# Reading a nanobody interface with a DUF2513 protein

Target, a DUF2513 domain-containing protein from Bacillaceae: MKREMDLIKTILLYLEANARPDKWIRGLNVEGYTEDQVYYHIKLLTETRLIEGRDAGIDQYFMWYASTLTWEGHEFLESIRNEAVWNKIQEIVKDKGGSISMEVLKSLAIKVSESLFLS

Starting binder, a nanobody (VHH): QVQLVESGGGSAQPGGSLRLSCAVSGSIDGIDAAGWFRQAPGKQRELVARIPRSGGGANYADSVKGRFTISRDNGWNTVYLQSNSLKPEDSAVYYCNVILWDEELDAPLSYWGQGTQVTVSS

The site is made mostly of loops. Target Tyr61, Ile58 and Met63 offer a hydrophobic patch, while Arg26, Arg54, Glu35 and Asp59 supply charged partners. The binder's CDR1, CDR2 and CDR3 loops all meet target Tyr61, as does its framework. Numbering is sequential along each chain, with no antibody scheme.

All structures and binding changes here are computed, and none has been checked by measurement.

## P108L

Problem: Binder Pro108, in CDR3, rests against target Ala56. What does leucine do here?

Solution: Predicted binding is weaker, and the starting design remains the current lead. Leu108 touches target Ala56, Ile58 and Tyr65, so wider contact is not enough. Proline's ring restricts the backbone and may hold the loop in a useful shape.

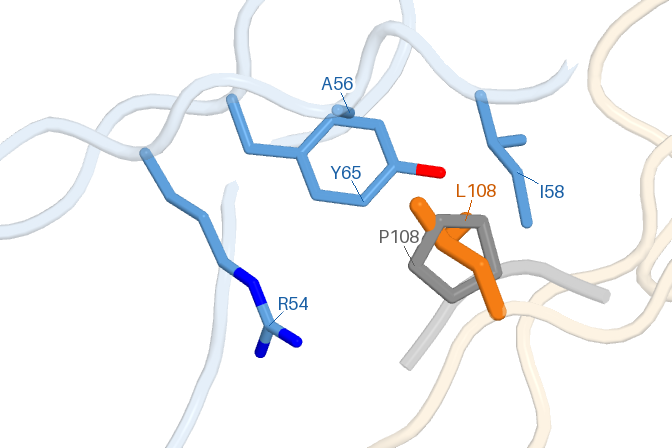
P108L with target Arg54, Ala56, Ile58 and Tyr65, showing the old side chain in gray, the new in orange and target residues in blue. Throughout, dashed lines are the polar contacts of just the one model drawn; the text goes by what most predictions agree on, which may be fewer bonds.

## D32Y

Problem: Binder Asp32, in CDR1, forms a salt bridge with target Arg26 and a hydrogen bond with target Tyr65. How does tyrosine compare?

Solution: This candidate is expected to be a far weaker binder and is set aside. The model cannot place it reliably, so there are no new contacts to read. The ring may be too bulky for this spot.

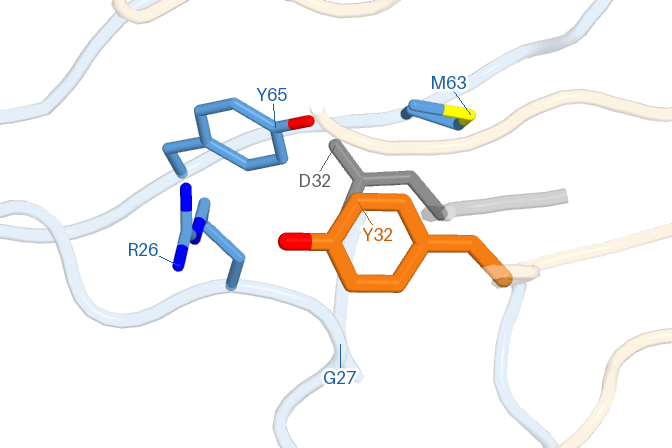
D32Y with target Arg26, Gly27, Met63 and Tyr65.

## G57Y

Problem: Binder Gly57, in CDR2, only grazes target Glu35. What follows when it gains an aromatic side chain?

Solution: Predicted binding is about the same, so glycine stays. Tyr57 lies against target Tyr33 and Thr34, but these contacts apparently add little.

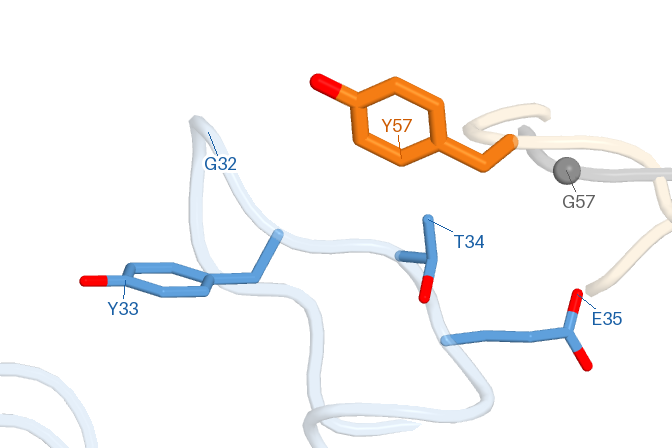
G57Y beside target Gly32, Tyr33, Thr34 and Glu35.

## W101I

Problem: Binder Trp101, in CDR3, contacts target Trp24, Arg26 and Tyr65. What is the effect of the smaller, branched isoleucine?

Solution: The substitution is predicted to boost binding, and this candidate becomes the current lead. Ile101 sits against target Arg26 and Met63, and the interface rearranges. Binder Asp32 loses its bonds to target Arg26 and Tyr65, gains a hydrogen bond to target Tyr39 and comes near target Glu35. Binder Glu103 gains a backbone hydrogen bond to target Arg26. Removing the large ring may let the loops settle into a better fit.

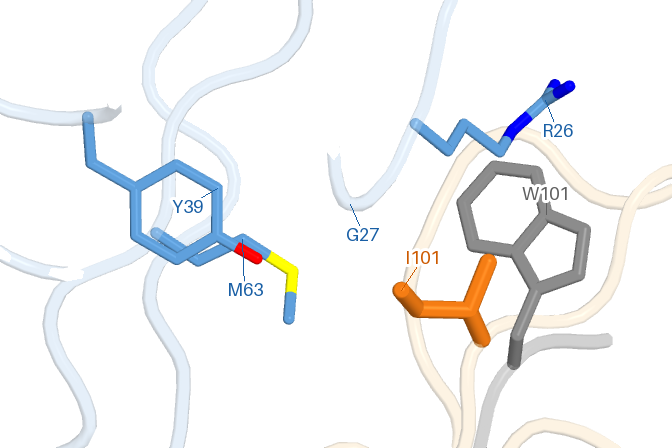
W101I, with the old binder laid onto the new pose, near target Arg26, Gly27, Tyr39 and Met63.

## D32V and A107R

Problem: Binder Asp32 now touches target Tyr61 and Met63, hydrogen bonds to target Tyr39 and Tyr61, and lies near the target's negative Glu35. Binder Ala107, in CDR3, brushes target Arg54 and Tyr65. How do valine and arginine fare in their places?

Solution: Predicted binding is stronger, and both substitutions join W101I in the current lead. Val32 keeps the packing against target Tyr61 and Met63, while Arg107 brings a positive charge near the target's positive Arg54. Replacing an acid beside a hydrophobic patch and another acid is a plausible benefit, but neither substitution is tested alone.

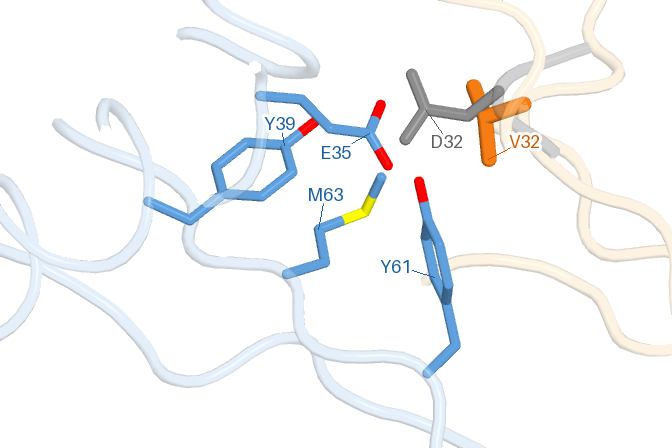
D32V among target Glu35, Tyr39, Tyr61 and Met63.

## E103Q and P108I

Problem: In CDR3, binder Glu103 holds target Arg26 through a salt bridge and a backbone hydrogen bond, and binder Pro108 meets target Ala56 and Ile58. What happens with glutamine and isoleucine?

Solution: By the model, the candidate is far less likely to bind, and the current lead stands. No dependable pose emerges. Losing the charge, the proline's rigidity or both could be responsible.

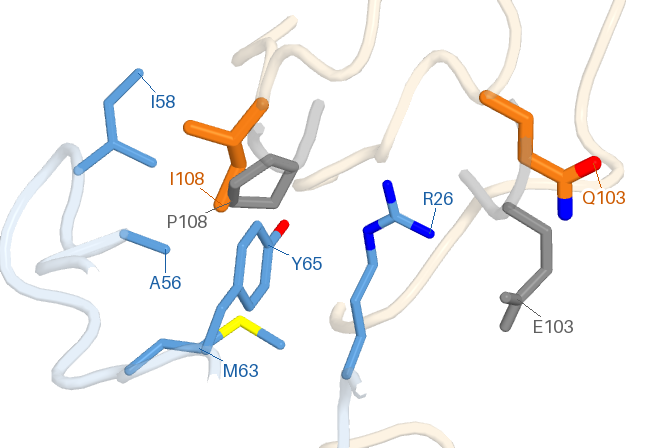
E103Q and P108I with target Arg26, Ala56, Ile58, Met63 and Tyr65.

## V32I and D102I

Problem: Binder Val32 lies against target Tyr61 and Met63, while binder Asp102, in CDR3, hardly reaches target Arg26. What if both become isoleucine?

Solution: Predicted binding is far weaker, so neither is kept. Ile32 touches the same partners as valine, Ile102 finds no lasting contact, and binder Ser54 loses its hydrogen bond to target Glu35. These small contact changes do not explain so large a drop.

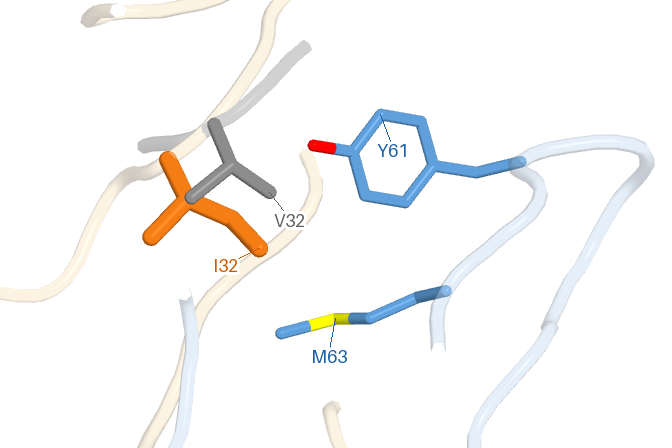
V32I beside target Tyr61 and Met63.

## R50I and R107M

Problem: Binder Arg50, in CDR2, hydrogen bonds to the backbone of target Asp59 and Gln60 and leans on target Tyr61. Binder Arg107 sits near the like charge of target Arg54. How do two nonpolar replacements perform?

Solution: The pair is predicted to diminish binding sharply and is dropped. The complex is too uncertain to interpret. Isoleucine's side chain cannot reproduce the hydrogen bonds of Arg50, a likely cost, though methionine may also contribute.

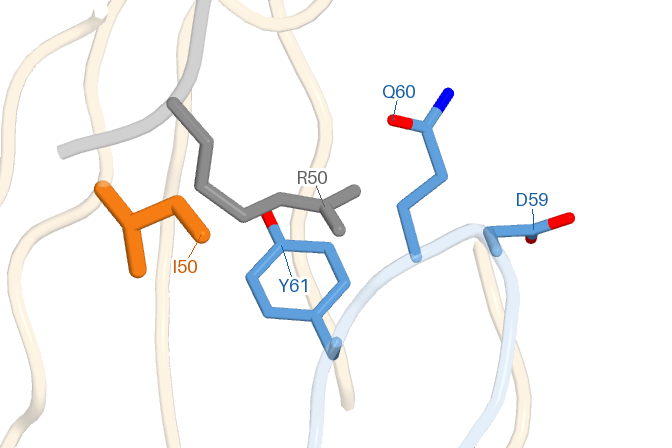
R50I with target Asp59, Gln60 and Tyr61.

## I99W

Problem: Binder Ile99, in CDR3, nestles against target Ile58 and Tyr61. What does tryptophan make of this position?

Solution: The candidate is expected to be a weaker binder, so isoleucine stays. Trp99 hydrogen bonds to the backbone of target Ile58 and contacts target Asp59 and Tyr61, while binder Arg107 gains contact with target Ala56. However, binder positions 99 and 110 stop packing against target Ile58, and binder Ser54 loses its bond to target Glu35. The larger ring probably disturbs the surrounding fit.

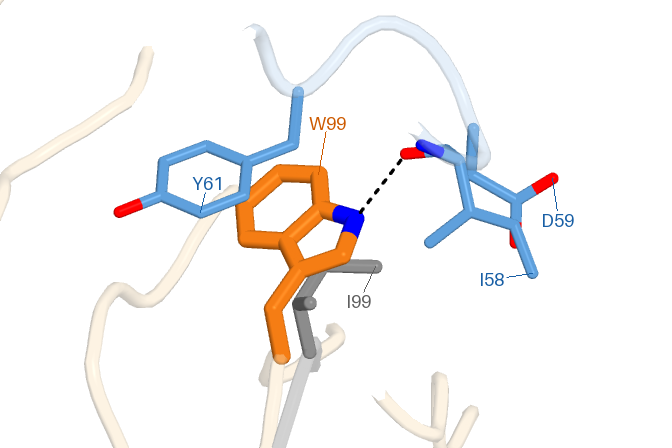
I99W with target Ile58, Asp59 and Tyr61.

## D106G and P108G

Problem: In CDR3, binder Asp106 touches target Arg54, and binder Pro108 touches target Ala56 and Ile58. What comes of glycine at both positions?

Solution: Predicted binding is much weaker, and the current lead is retained. The model finds no convincing placement. Two glycines remove side-chain contacts and probably loosen the loop, though their effects cannot be separated.

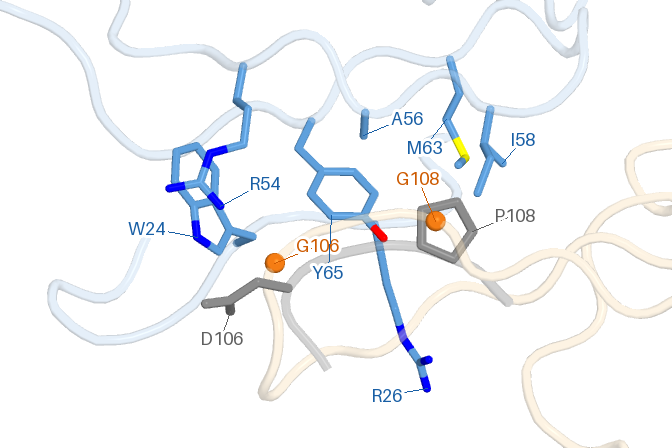
D106G and P108G with target residues including Arg54, Ala56 and Ile58.

## P52K and S54W

Problem: In CDR2, binder Pro52 skims target Glu35, and binder Ser54 hydrogen bonds to it. How do lysine and tryptophan compare?

Solution: Predicted binding is essentially unchanged, and the pair is not carried forward. Lys52 contacts target Glu35 and Tyr61 and forms a salt bridge with target Asp36. Trp54 only brushes target Glu35, without the hydrogen bond. Gains and losses may cancel, or both may be small.

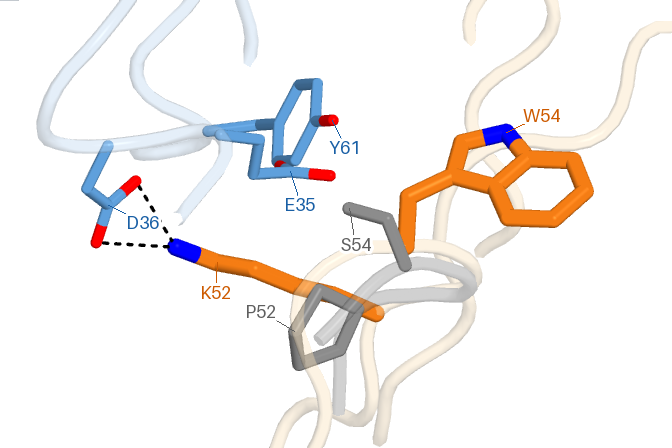
P52K and S54W near target Glu35, Asp36 and Tyr61.

## I101L and P108V

Problem: Binder Ile101 meets target Arg26 and Met63, and binder Pro108 meets target Ala56 and Ile58. What happens when leucine and valine, also nonpolar, take over?

Solution: The model makes this candidate far less likely to bind, and it is discarded. Its pose is unreliable. Side-chain shape or backbone restraint seems to matter beyond hydrophobicity at one or both positions.

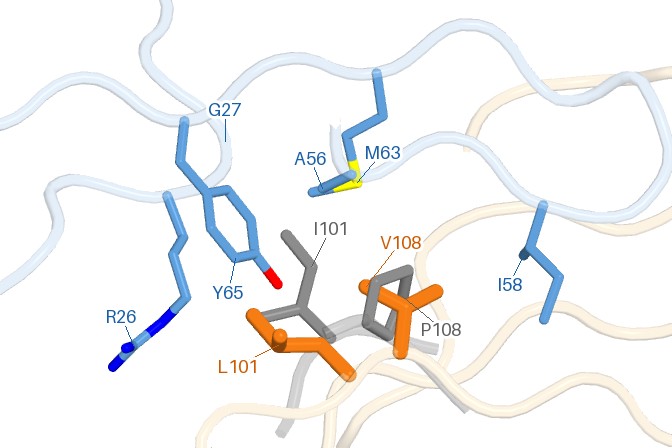
I101L and P108V with target residues including Arg26, Ala56, Ile58 and Met63.

## I101T and D106F

Problem: Binder Ile101, against target Arg26 and Met63, becomes the more polar threonine. Binder Asp106, against target Arg54, becomes phenylalanine. Where does that leave binding?

Solution: A much weaker binder is expected, so the current lead holds. Thr101 keeps both partners and adds target Tyr65, and Phe106 still touches target Arg54. Binder Ser54 loses its bond to target Glu35. Less hydrophobic surface at 101, or the loss of an acid beside arginine, could account for the decline.

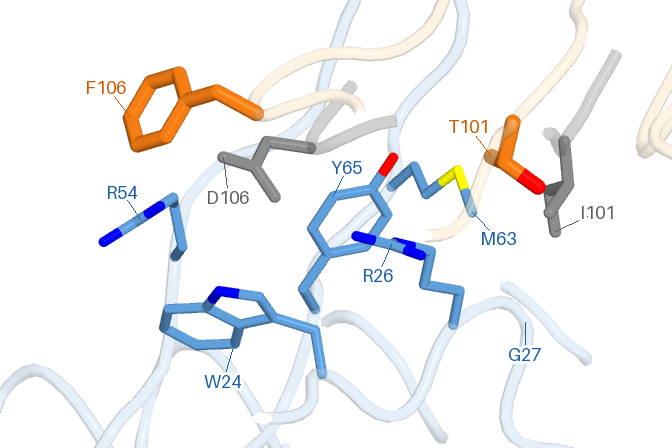
I101T and D106F with target residues including Arg26, Arg54, Met63 and Tyr65.

## G57S

Problem: Binder Gly57 has no persistent target contact in the current lead. What does serine do here?

Solution: Predicted binding hardly moves, and glycine is kept. Ser57 also lacks a steady partner, and binder Arg107 is no longer close to target Arg54. Together with G57Y, this suggests a tolerant position.

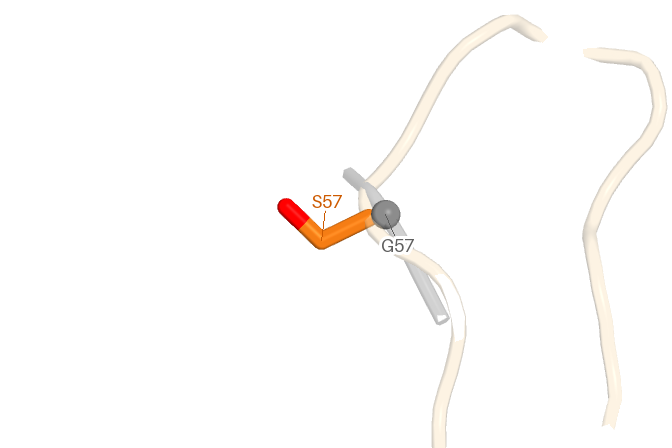
G57S, with no target residue near enough to be drawn.

## S54G and G55N

Problem: In CDR2, binder Ser54 hydrogen bonds to target Glu35, which binder Gly55 scarcely touches. What results from glycine at 54 and asparagine at 55?

Solution: The pair is predicted to boost binding and enters the current lead. Gly54 gives up the hydrogen bond, but Asn55 bonds to the backbone of target Tyr33 and makes a backbone-to-backbone hydrogen bond with target Glu35. Binder Arg107 is again away from target Arg54, a change that brings no evident gain with G57S. Moving the glycine may let the loop align with the target's backbone, though the credit belongs to the pair.

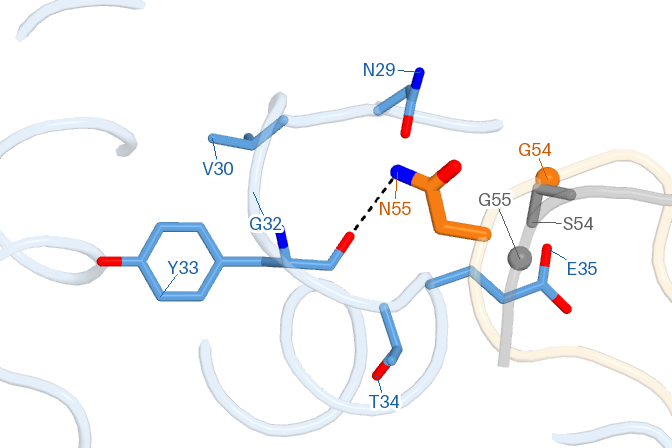
S54G and G55N with target residues including Asn29, Tyr33, Thr34 and Glu35.

## The resulting design

The best design overall carries D32V, S54G, G55N, W101I and A107R. Its predicted binding is far stronger than that of the starting design, and confidence in the modelled interface is moderate.

Final sequence: QVQLVESGGGSAQPGGSLRLSCAVSGSIDGIVAAGWFRQAPGKQRELVARIPRGNGGANYADSVKGRFTISRDNGWNTVYLQSNSLKPEDSAVYYCNVILIDEELDRPLSYWGQGTQVTVSS

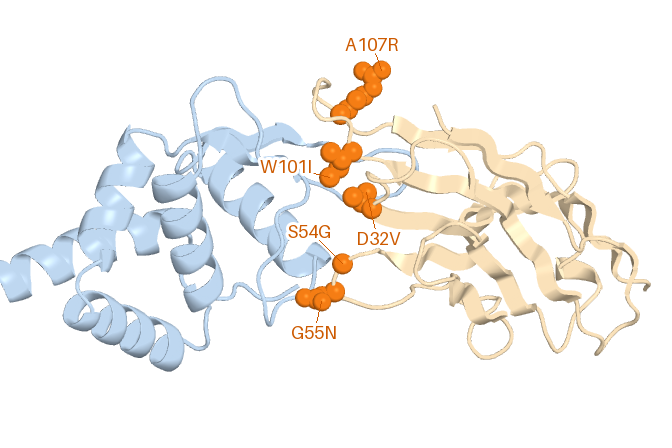
The whole final complex, with the target in pale blue, the binder in pale orange and side chains that differ from the start as orange spheres.

## What this target wants from a binder

The predictions favor compact hydrophobic side chains over target Ile58, Tyr61 and Met63, supplied by binder Val32, Ala33, Ile99, Ile101 and Pro108. Single substitutions support isoleucine over tryptophan at 99 and 101, and proline over leucine at 108.

Around this patch, they favor matched polar partners. Binder Glu103 and Asp106 form salt bridges with target Arg26 and Arg54, respectively, while binder Arg50 and Asn55 hydrogen bond to the target's backbone, the latter with a glycine beside it. The evidence for these residues comes from paired substitutions, so their individual worth is less certain, as is that of Val32 and Arg107.

The predictions argue against large aromatic rings at binder positions 32, 99 and 101, and every candidate that replaces Pro108 is expected to bind more weakly. Binder position 57 accepts tyrosine or serine without evident gain. Across this site, fit and loop shape appear to matter more than simply touching more of the target.